Reshaping an antibody against a UPF0758 family protein

The surface covered by this antibody was a patch of helices and adjoining loops on a UPF0758 family protein from Gammaproteobacteria. It offered charged side chains, some hydrophobic ones and stretches of exposed backbone. All structures and binding effects described here were estimated by computation, and only experiments could confirm them.

The target sequence was: MSERYSEYFSPVTPITKDAFKTRPCSLPLSHPDFKRPLASEVKALRKILGFSQADLGRLAGKRVTSKGCSHVRKWETDENKSEHRSIDLGVWRMMLYCAGVCSIGDDLDFIYNH

The starting antibody Fv was: VH: EVQLEQSGAELMKPGASVKISCKATGYTFTSYYMEWIKQRPGHSLEWIGEIYPFRGKTYYNEKVKGKVTFTADASSNTAYMQLSSLTSEDSAVYYCARSGYGEHYWGQGTTLTVSS VL: DIELTQSPATLSVTPGDSVSLSCRASQSVENVLHWYQQKSHESPRLLIKYAKTRDSGIPSRFSGSGSGTDFTLSINSVETEDFGVYFCQQTFKLPLTFGGGTKLDIK

In silico complex, binder last:
Amino acid sequence: MSERYSEYFSPVTPITKDAFKTRPCSLPLSHPDFKRPLASEVKALRKILGFSQADLGRLAGKRVTSKGCSHVRKWETDENKSEHRSIDLGVWRMMLYCAGVCSIGDDLDFIYNH
Amino acid sequence: EVQLEQSGAELMKPGASVKISCKATGYTFTSYYMEWIKQRPGHSLEWIGEIYPFRGKTYYNEKVKGKVTFTADASSNTAYMQLSSLTSEDSAVYYCARSGYGEHYWGQGTTLTVSS
Amino acid sequence: DIELTQSPATLSVTPGDSVSLSCRASQSVENVLHWYQQKSHESPRLLIKYAKTRDSGIPSRFSGSGSGTDFTLSINSVETEDFGVYFCQQTFKLPLTFGGGTKLDIK
């Protein structure tokens, strides 16, 4: 049995791409132990990628203005605030691919075998 | 196949500057961090820092701030490390390595000798 | 910075012996620890990633164990091609750090 993300608890927000690999938010989206990324994790991965909020907004196909991207700001707002909105999971998965945390090939293998 | 080809050995005088190159082939250059590692003879490996070529984002080991500058040229798939104000302590083999799940792909190393 | 302490510094063995190399981290790195082999005048070669996973093409006599702060690289039945220096590396936190190395020598 491999080490499962759901059995591993860490209060530390990842600051490296390698540290993200072991987190439940890096599991395939249909994996039973997958958990949505926290707002802090979205911000951390965006910073790892060197993206501005506008860069991430463009990746996500969201409206971007001279003030940035309100959708991205809301994804990174603390979950306890009324402004918080969950990141689109497809966008999250693309961020993980860009950072090299996972690959499309791994996800295809998962869906063909499960 | 992934290959990292580094520039040749350098013999330099103290106080000079040198630029070491690392040319990447076999993968999408802008999609992966490039790591730079130093190894003095008889010593362990020392992480110098990294560059993400997509936007040129850099992270330097605090111990080398002011000594080292990373750049990347996406049109030539080449990463560069510049060392300034050379001293004998900079004499080492310098490696580039492609980041991801540990360092799987390494350049062949560039030997830098700094002698008075 | 997270310090990685490797022991012993040198191991002298005869081919066919089995050995264990230790890497201890100054704070938890979870399982984000990797093992490398370096032979004279060569680049490091990745052996084990994420504490336990052999990299592609690595012989099964190499295995890794541990998590948190204590890690072990085991080589079952050392072969002559295995002599060299072994390094651990953590990539859990910045700055990335390497251990001091363990030299595996012929006795």

Numbering runs sequentially along each chain. Antibody residues carry the label VH or VL, and unlabelled residues belong to the target. Each mutant was made from the best design so far, called the reference, and compared with it.

We began with VH p.Pro53Leu in CDR-H2, where the proline had no stable contact with the target. The replacement was predicted to be harmless, without being an improvement, and was not kept. Leucine made no lasting contact either, which probably explains the indifference, although VH Arg55 now rested against Phe51.

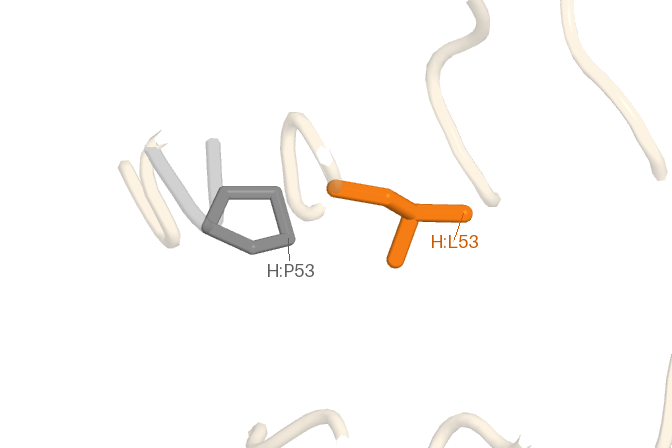
VH p.Pro53Leu is shown with the old side chain gray and the new one orange; target residues, blue in close-ups, are too distant to appear here. These views use one predicted model apiece and draw its polar contacts as dashes; a bond that most other predictions lack is treated as absent in the text.

In CDR-H3, VH p.His104Tyr replaced a histidine that had no consistent partner on the target. This mutant was predicted to bind more tightly and became the reference. The tyrosine only grazed Asp18, but nearby VH Tyr101 gained a backbone-to-backbone hydrogen bond with Gly100 and packing against Ser103. The benefit may therefore have been indirect, with the larger ring settling the loop against the target.

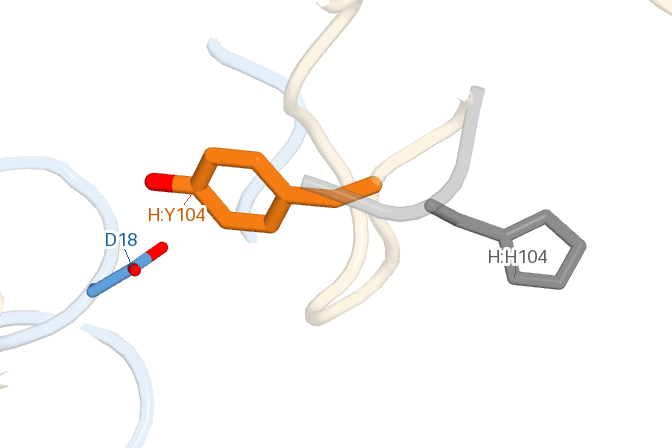
VH p.His104Tyr is shown beside target Asp18.

VL p.Tyr50Arg changed a CDR-L2 tyrosine that lay against Asp18, Lys21 and Thr22 and hydrogen-bonded to the backbone of Asp18. Binding was predicted to be far weaker. No reliable pose emerged, so the arginine's contacts were unknown. Plausibly, a flexible, positive side chain beside Lys21 was a poor substitute for a flat ring covering this end of the helix.

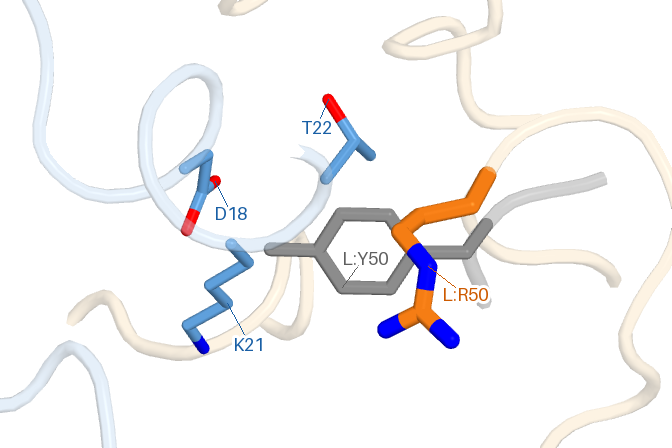
VL p.Tyr50Arg is shown with target Asp18, Lys21 and Thr22.

With VH p.Ser99Asn, the change fell on a CDR-H3 serine that hydrogen-bonded to Lys17. It was predicted to be very harmful, and the antibody could not be placed with confidence. Asparagine can also form hydrogen bonds, so the likely difficulty was fitting its larger amide into a space suited to a hydroxyl.

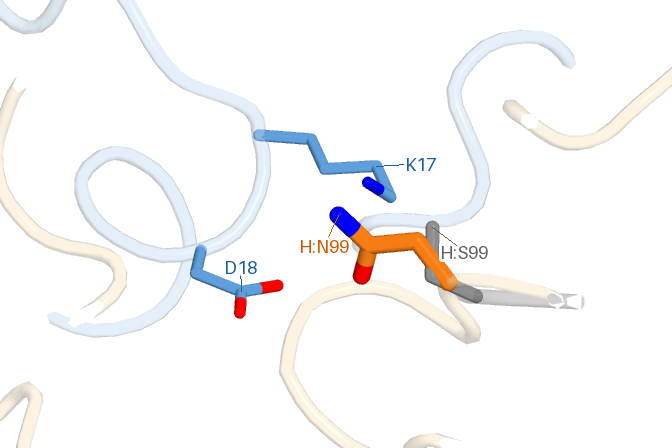
VH p.Ser99Asn is overlaid on the reference pose, with target Lys17 and Asp18.

VH p.Tyr101Phe removed a hydroxyl from the same loop. The tyrosine lay along Gly100, Val101, Cys102 and Ser103, hydrogen-bonded to the backbone of Tyr97, and paired its own backbone with that of Gly100. The mutant was predicted to bind much more weakly and gave no trustworthy pose. Since phenylalanine retains the ring, the result suggested that the hydroxyl anchored this residue to the target's backbone.

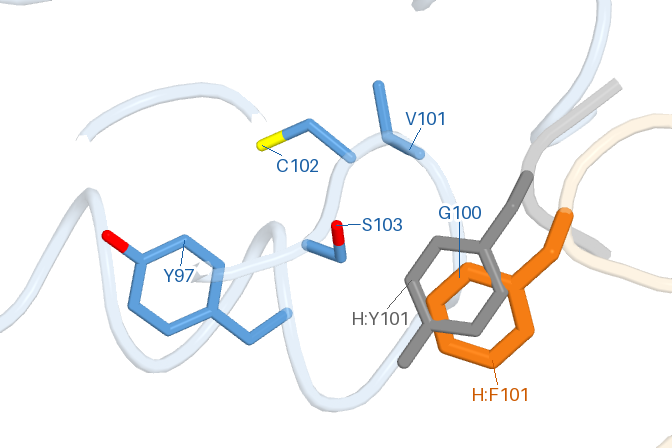
VH p.Tyr101Phe is shown with target Tyr97 and Gly100 through Ser103.

In CDR-H1, VH p.Tyr33Glu replaced a ring that pressed against Lys17 and Ile48 and hydrogen-bonded to the Ile48 backbone. Predicted binding was about the same, and the reference stood. Glutamate lay against Lys17 and formed a salt bridge with it, but that lysine lost its salt bridge to VH Glu35 and its hydrogen bond to VH Ser99. The backbone bond between VH Tyr101 and Gly100 also disappeared. The new charge seemed to exchange partners around Lys17 for no net gain.

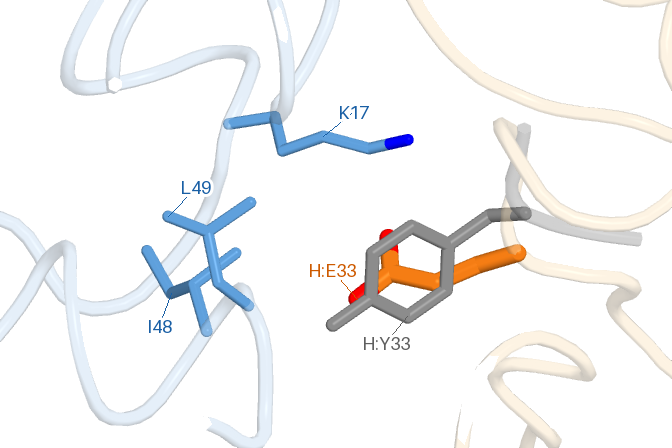
VH p.Tyr33Glu is shown with target Lys17, Ile48 and Leu49.

VL p.Leu94Tyr took us to CDR-L3, where the leucine rested on Thr16. This mutant was predicted to bind far more tightly, and it became the reference, retaining VH Tyr104. The new ring covered Ile15 as well as Thr16. Across the interface, VH Tyr33 moved its hydrogen bond from the backbone of Ile48 to that of Ala99, VH Tyr52 shifted from Leu49 to Ala99, and VH Arg55 gained a hydrogen bond to the Gly50 backbone. Broader coverage of the target loop probably helped, perhaps together with this reseating of VH.

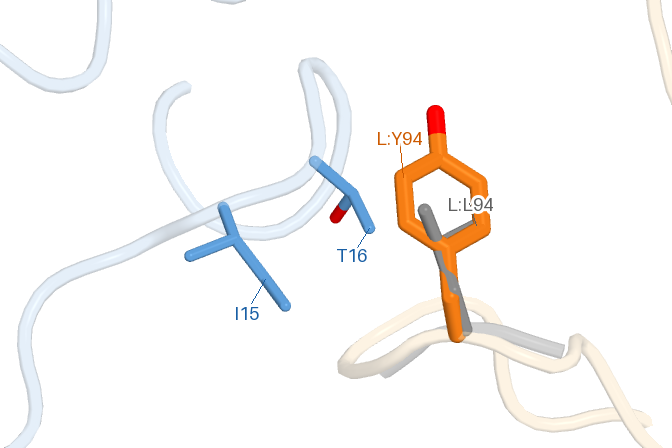
VL p.Leu94Tyr is shown with target Ile15 and Thr16.

The next mutant combined VH p.Tyr33Lys, VH p.Glu35Leu, VH p.Tyr52Asp and VL p.Thr91Leu. In the reference, VH Tyr33 contacted Lys17 and Ala99, VH Glu35 formed a salt bridge with Lys17, and VH Tyr52 touched Ala99 and hydrogen-bonded to the Cys98 backbone. VL Thr91 hydrogen-bonded to Asp18 and, through its backbone, to Thr16. Together the replacements were predicted to be very harmful, leaving no dependable pose. Removing an acid and adding a positive charge near Lys17 may have been unfavorable, but no single replacement could be blamed.

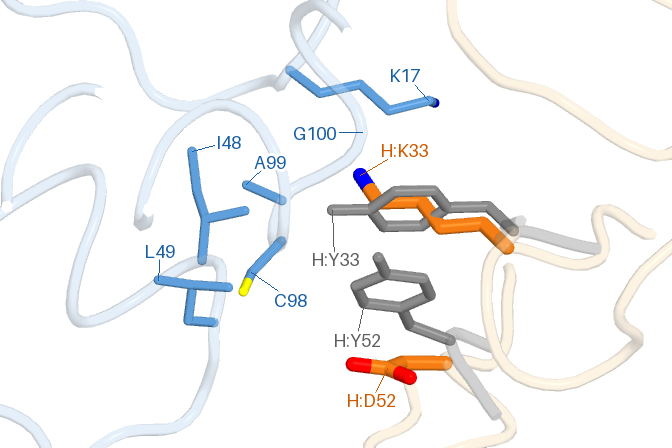
VH p.Tyr33Lys and VH p.Tyr52Asp are overlaid on the reference pose, with target residues including Lys17, Cys98 and Ala99.

VL p.Phe92Asn altered a CDR-L3 residue whose ring sat against Val12 and Ala19 and whose backbone hydrogen-bonded to Thr16. The prediction was for much weaker binding. Asparagine merely brushed Ile15, Thr16 and Ala19, while VH Tyr33 and VH Tyr52 left Ala99 for their earlier partners. A small polar amide apparently could not stand in for the ring on this hydrophobic patch.

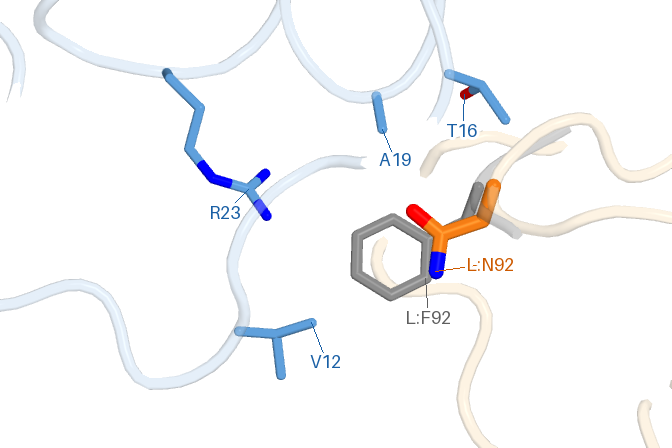
VL p.Phe92Asn is shown with target Val12, Thr16, Ala19 and Arg23.

Back in CDR-H3, VH p.Gly102Tyr put a ring where glycine had only skimmed Lys21. The mutant was predicted to bind far more weakly. Tyrosine did pack against Asp106 and hydrogen-bond to it, but VH Tyr33 and VH Tyr52 again moved from Ala99 to Ile48 and Leu49. The loop may have needed glycine's small size or backbone freedom more than it needed a new contact.

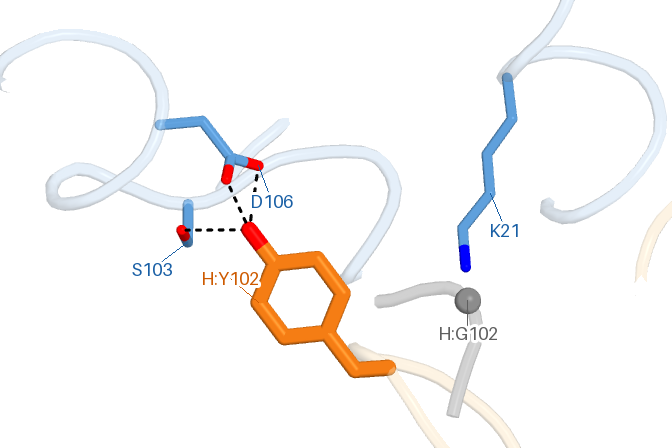
VH p.Gly102Tyr is shown with target Lys21, Ser103 and Asp106.

VL p.Lys93Gly removed a CDR-L3 side chain at a position in glancing contact with Val12 and Thr16. This was predicted to be harmless, and the reference was unchanged. Glycine made similarly faint contact with Ile15 and Thr16, suggesting that the lysine had contributed little.

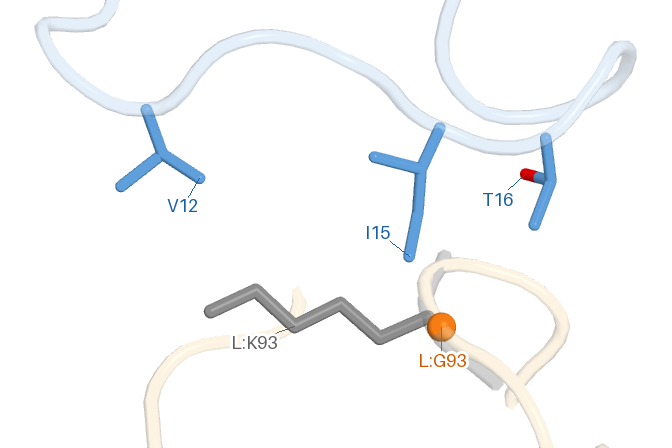
VL p.Lys93Gly is shown with target Val12, Ile15 and Thr16.

Another mutant brought together VH p.Tyr52Phe, VH p.Pro53Leu, VH p.Phe54Arg and VL p.Lys93Gly. Beforehand, VH Tyr52 touched Ala99 and hydrogen-bonded to the Cys98 backbone, and VH Phe54 leaned on Phe51. VH Pro53 had no stable contact, and VL Lys93 grazed Val12 and Thr16. The combination was predicted to be helpful, and all four replacements entered the reference.

VH Phe52 now nestled against Leu49 and Ala99, while VH Arg54 lay against Cys98 and hydrogen-bonded to its backbone. VH Lys57 traded contact with Ile48 for a hydrogen bond to the Lys47 backbone. Arginine thus seemed to take over the old tyrosine's polar role, leaving phenylalanine the hydrophobic one. The other two replacements had been neutral alone, which pointed toward this pair without isolating its effect.

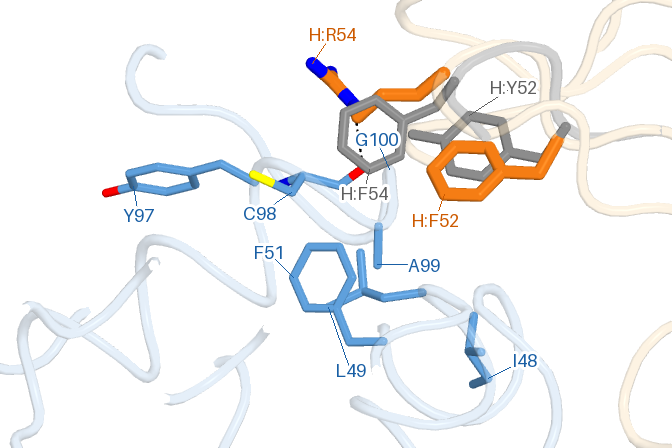
VH p.Tyr52Phe and VH p.Phe54Arg are shown with target residues including Leu49, Phe51, Cys98 and Ala99.

In CDR-L1, VL p.Leu33Phe enlarged a residue with no persistent target contact. Predicted binding hardly changed, and leucine stayed. Phenylalanine also found no steady partner, and the backbone hydrogen bond from VL Phe92 to Thr16 was lost at no evident cost.

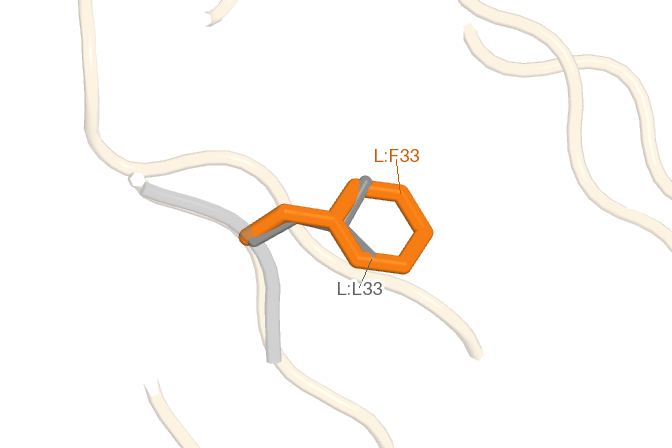
VL p.Leu33Phe is shown with no target residue near enough to draw.

We then came to VH p.Tyr33Phe, VH p.Gly102Ile, VL p.Tyr50Asp and VL p.Tyr94Phe in one mutant. VH Tyr33 had contacted Lys17 and Ala99, and VH Gly102 had skimmed Lys21. VL Tyr50 had covered Asp18, Lys21 and Thr22 while hydrogen-bonding to Asp18, and VL Tyr94 had covered Ile15 and Thr16. This mutant was predicted to bind much more weakly.

VH Phe33 lay against Lys17 and Ile48 without a hydrogen bond, VH Ile102 had no lasting contact, and VL Asp50 scarcely reached Lys21. VL Phe94 kept its packing. The salt bridge from VH Glu35 to Lys17 was lost, as were the VH Phe52 contact with Ala99 and the VH Arg54 hydrogen bond to Cys98. Earlier single mutants made VL position 50 and VH position 102 plausible causes, but the effects could not be separated.

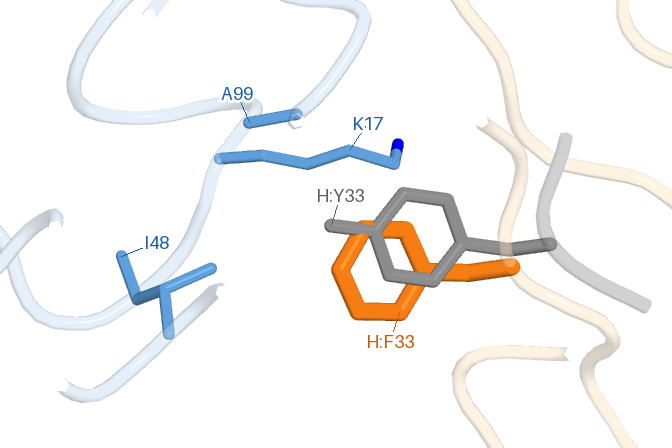
VH p.Tyr33Phe is shown with target Lys17, Ile48 and Ala99.

VL p.Asn31Asp introduced a charge at a CDR-L1 residue that touched Thr22 and hydrogen-bonded to it. The replacement was predicted to be harmless and was not carried forward. Aspartate preserved those interactions, probably because its shape resembles asparagine's, although VL Tyr50 lost its bond to the Asp18 backbone.

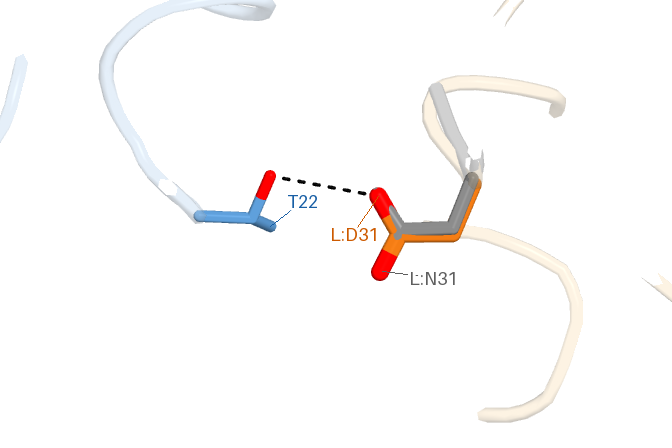
VL p.Asn31Asp is shown beside target Thr22.

VL p.Asn31Ile exchanged that same partner of Thr22 for a branched hydrophobic residue. The mutant was predicted to bind about as tightly as the reference, which was retained. Isoleucine touched Glu3, Tyr8 and Thr22, and VL Glu30 gained a hydrogen bond to Ser10. These gains may have been offset by lost hydrogen bonds to Thr22, from VH Arg54 to the Cys98 backbone, and from VL Tyr50 to the Asp18 backbone.

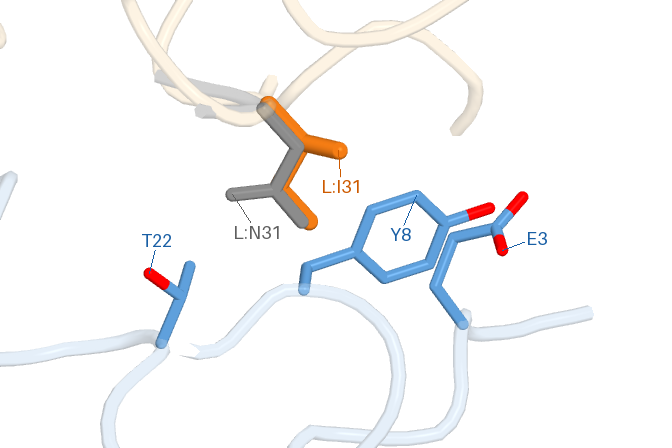
VL p.Asn31Ile is shown with target Glu3, Tyr8 and Thr22.

The best design overall carried p.Tyr52Phe, p.Pro53Leu, p.Phe54Arg and p.His104Tyr in VH, with p.Lys93Gly and p.Leu94Tyr in VL. It was predicted to bind far more tightly than the starting antibody, and its interface was modelled with confidence.

Its sequence was: VH: EVQLEQSGAELMKPGASVKISCKATGYTFTSYYMEWIKQRPGHSLEWIGEIFLRRGKTYYNEKVKGKVTFTADASSNTAYMQLSSLTSEDSAVYYCARSGYGEYYWGQGTTLTVSS VL: DIELTQSPATLSVTPGDSVSLSCRASQSVENVLHWYQQKSHESPRLLIKYAKTRDSGIPSRFSGSGSGTDFTLSINSVETEDFGVYFCQQTFGYPLTFGGGTKLDIK

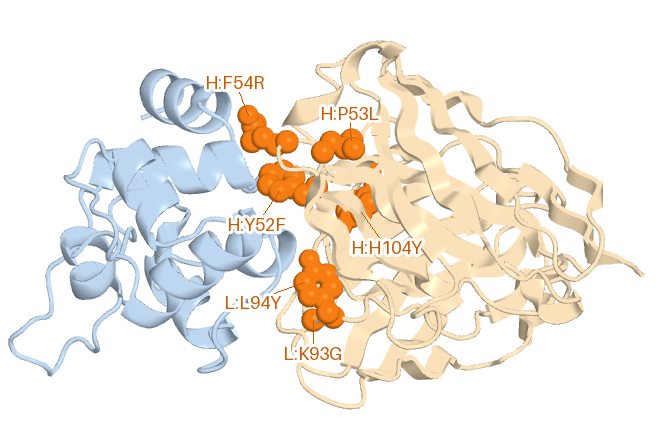
The whole final complex is shown with the target pale blue, the antibody pale orange and the side chains that differ from the start as orange spheres.

What, then, did this target want from a binder? The predictions favored aromatic rings on VL: Tyr94 over Ile15 and Thr16, VL Phe92 over Val12 and Ala19, and VL Tyr50 across Asp18, Lys21 and Thr22. They also favored side chains that reached exposed backbone, notably VH Tyr101 with its hydroxyl and, as part of a combination, VH Arg54 beside a hydrophobic VH Phe52. In the best design, VH Glu35 and a small VH Ser99 met Lys17, while VL Thr91 and VH Tyr104 hydrogen-bonded to Asp18.

The predictions argued against enlarging VH Ser99 or VH Gly102, removing the hydroxyl of VH Tyr101, or trading the rings of VL Tyr50 and VL Phe92 for charged or small polar groups. VH positions 33 and 53 and VL positions 31, 33 and 93 tolerated the single replacements tried, and new contacts often brought no predicted benefit when they displaced existing ones.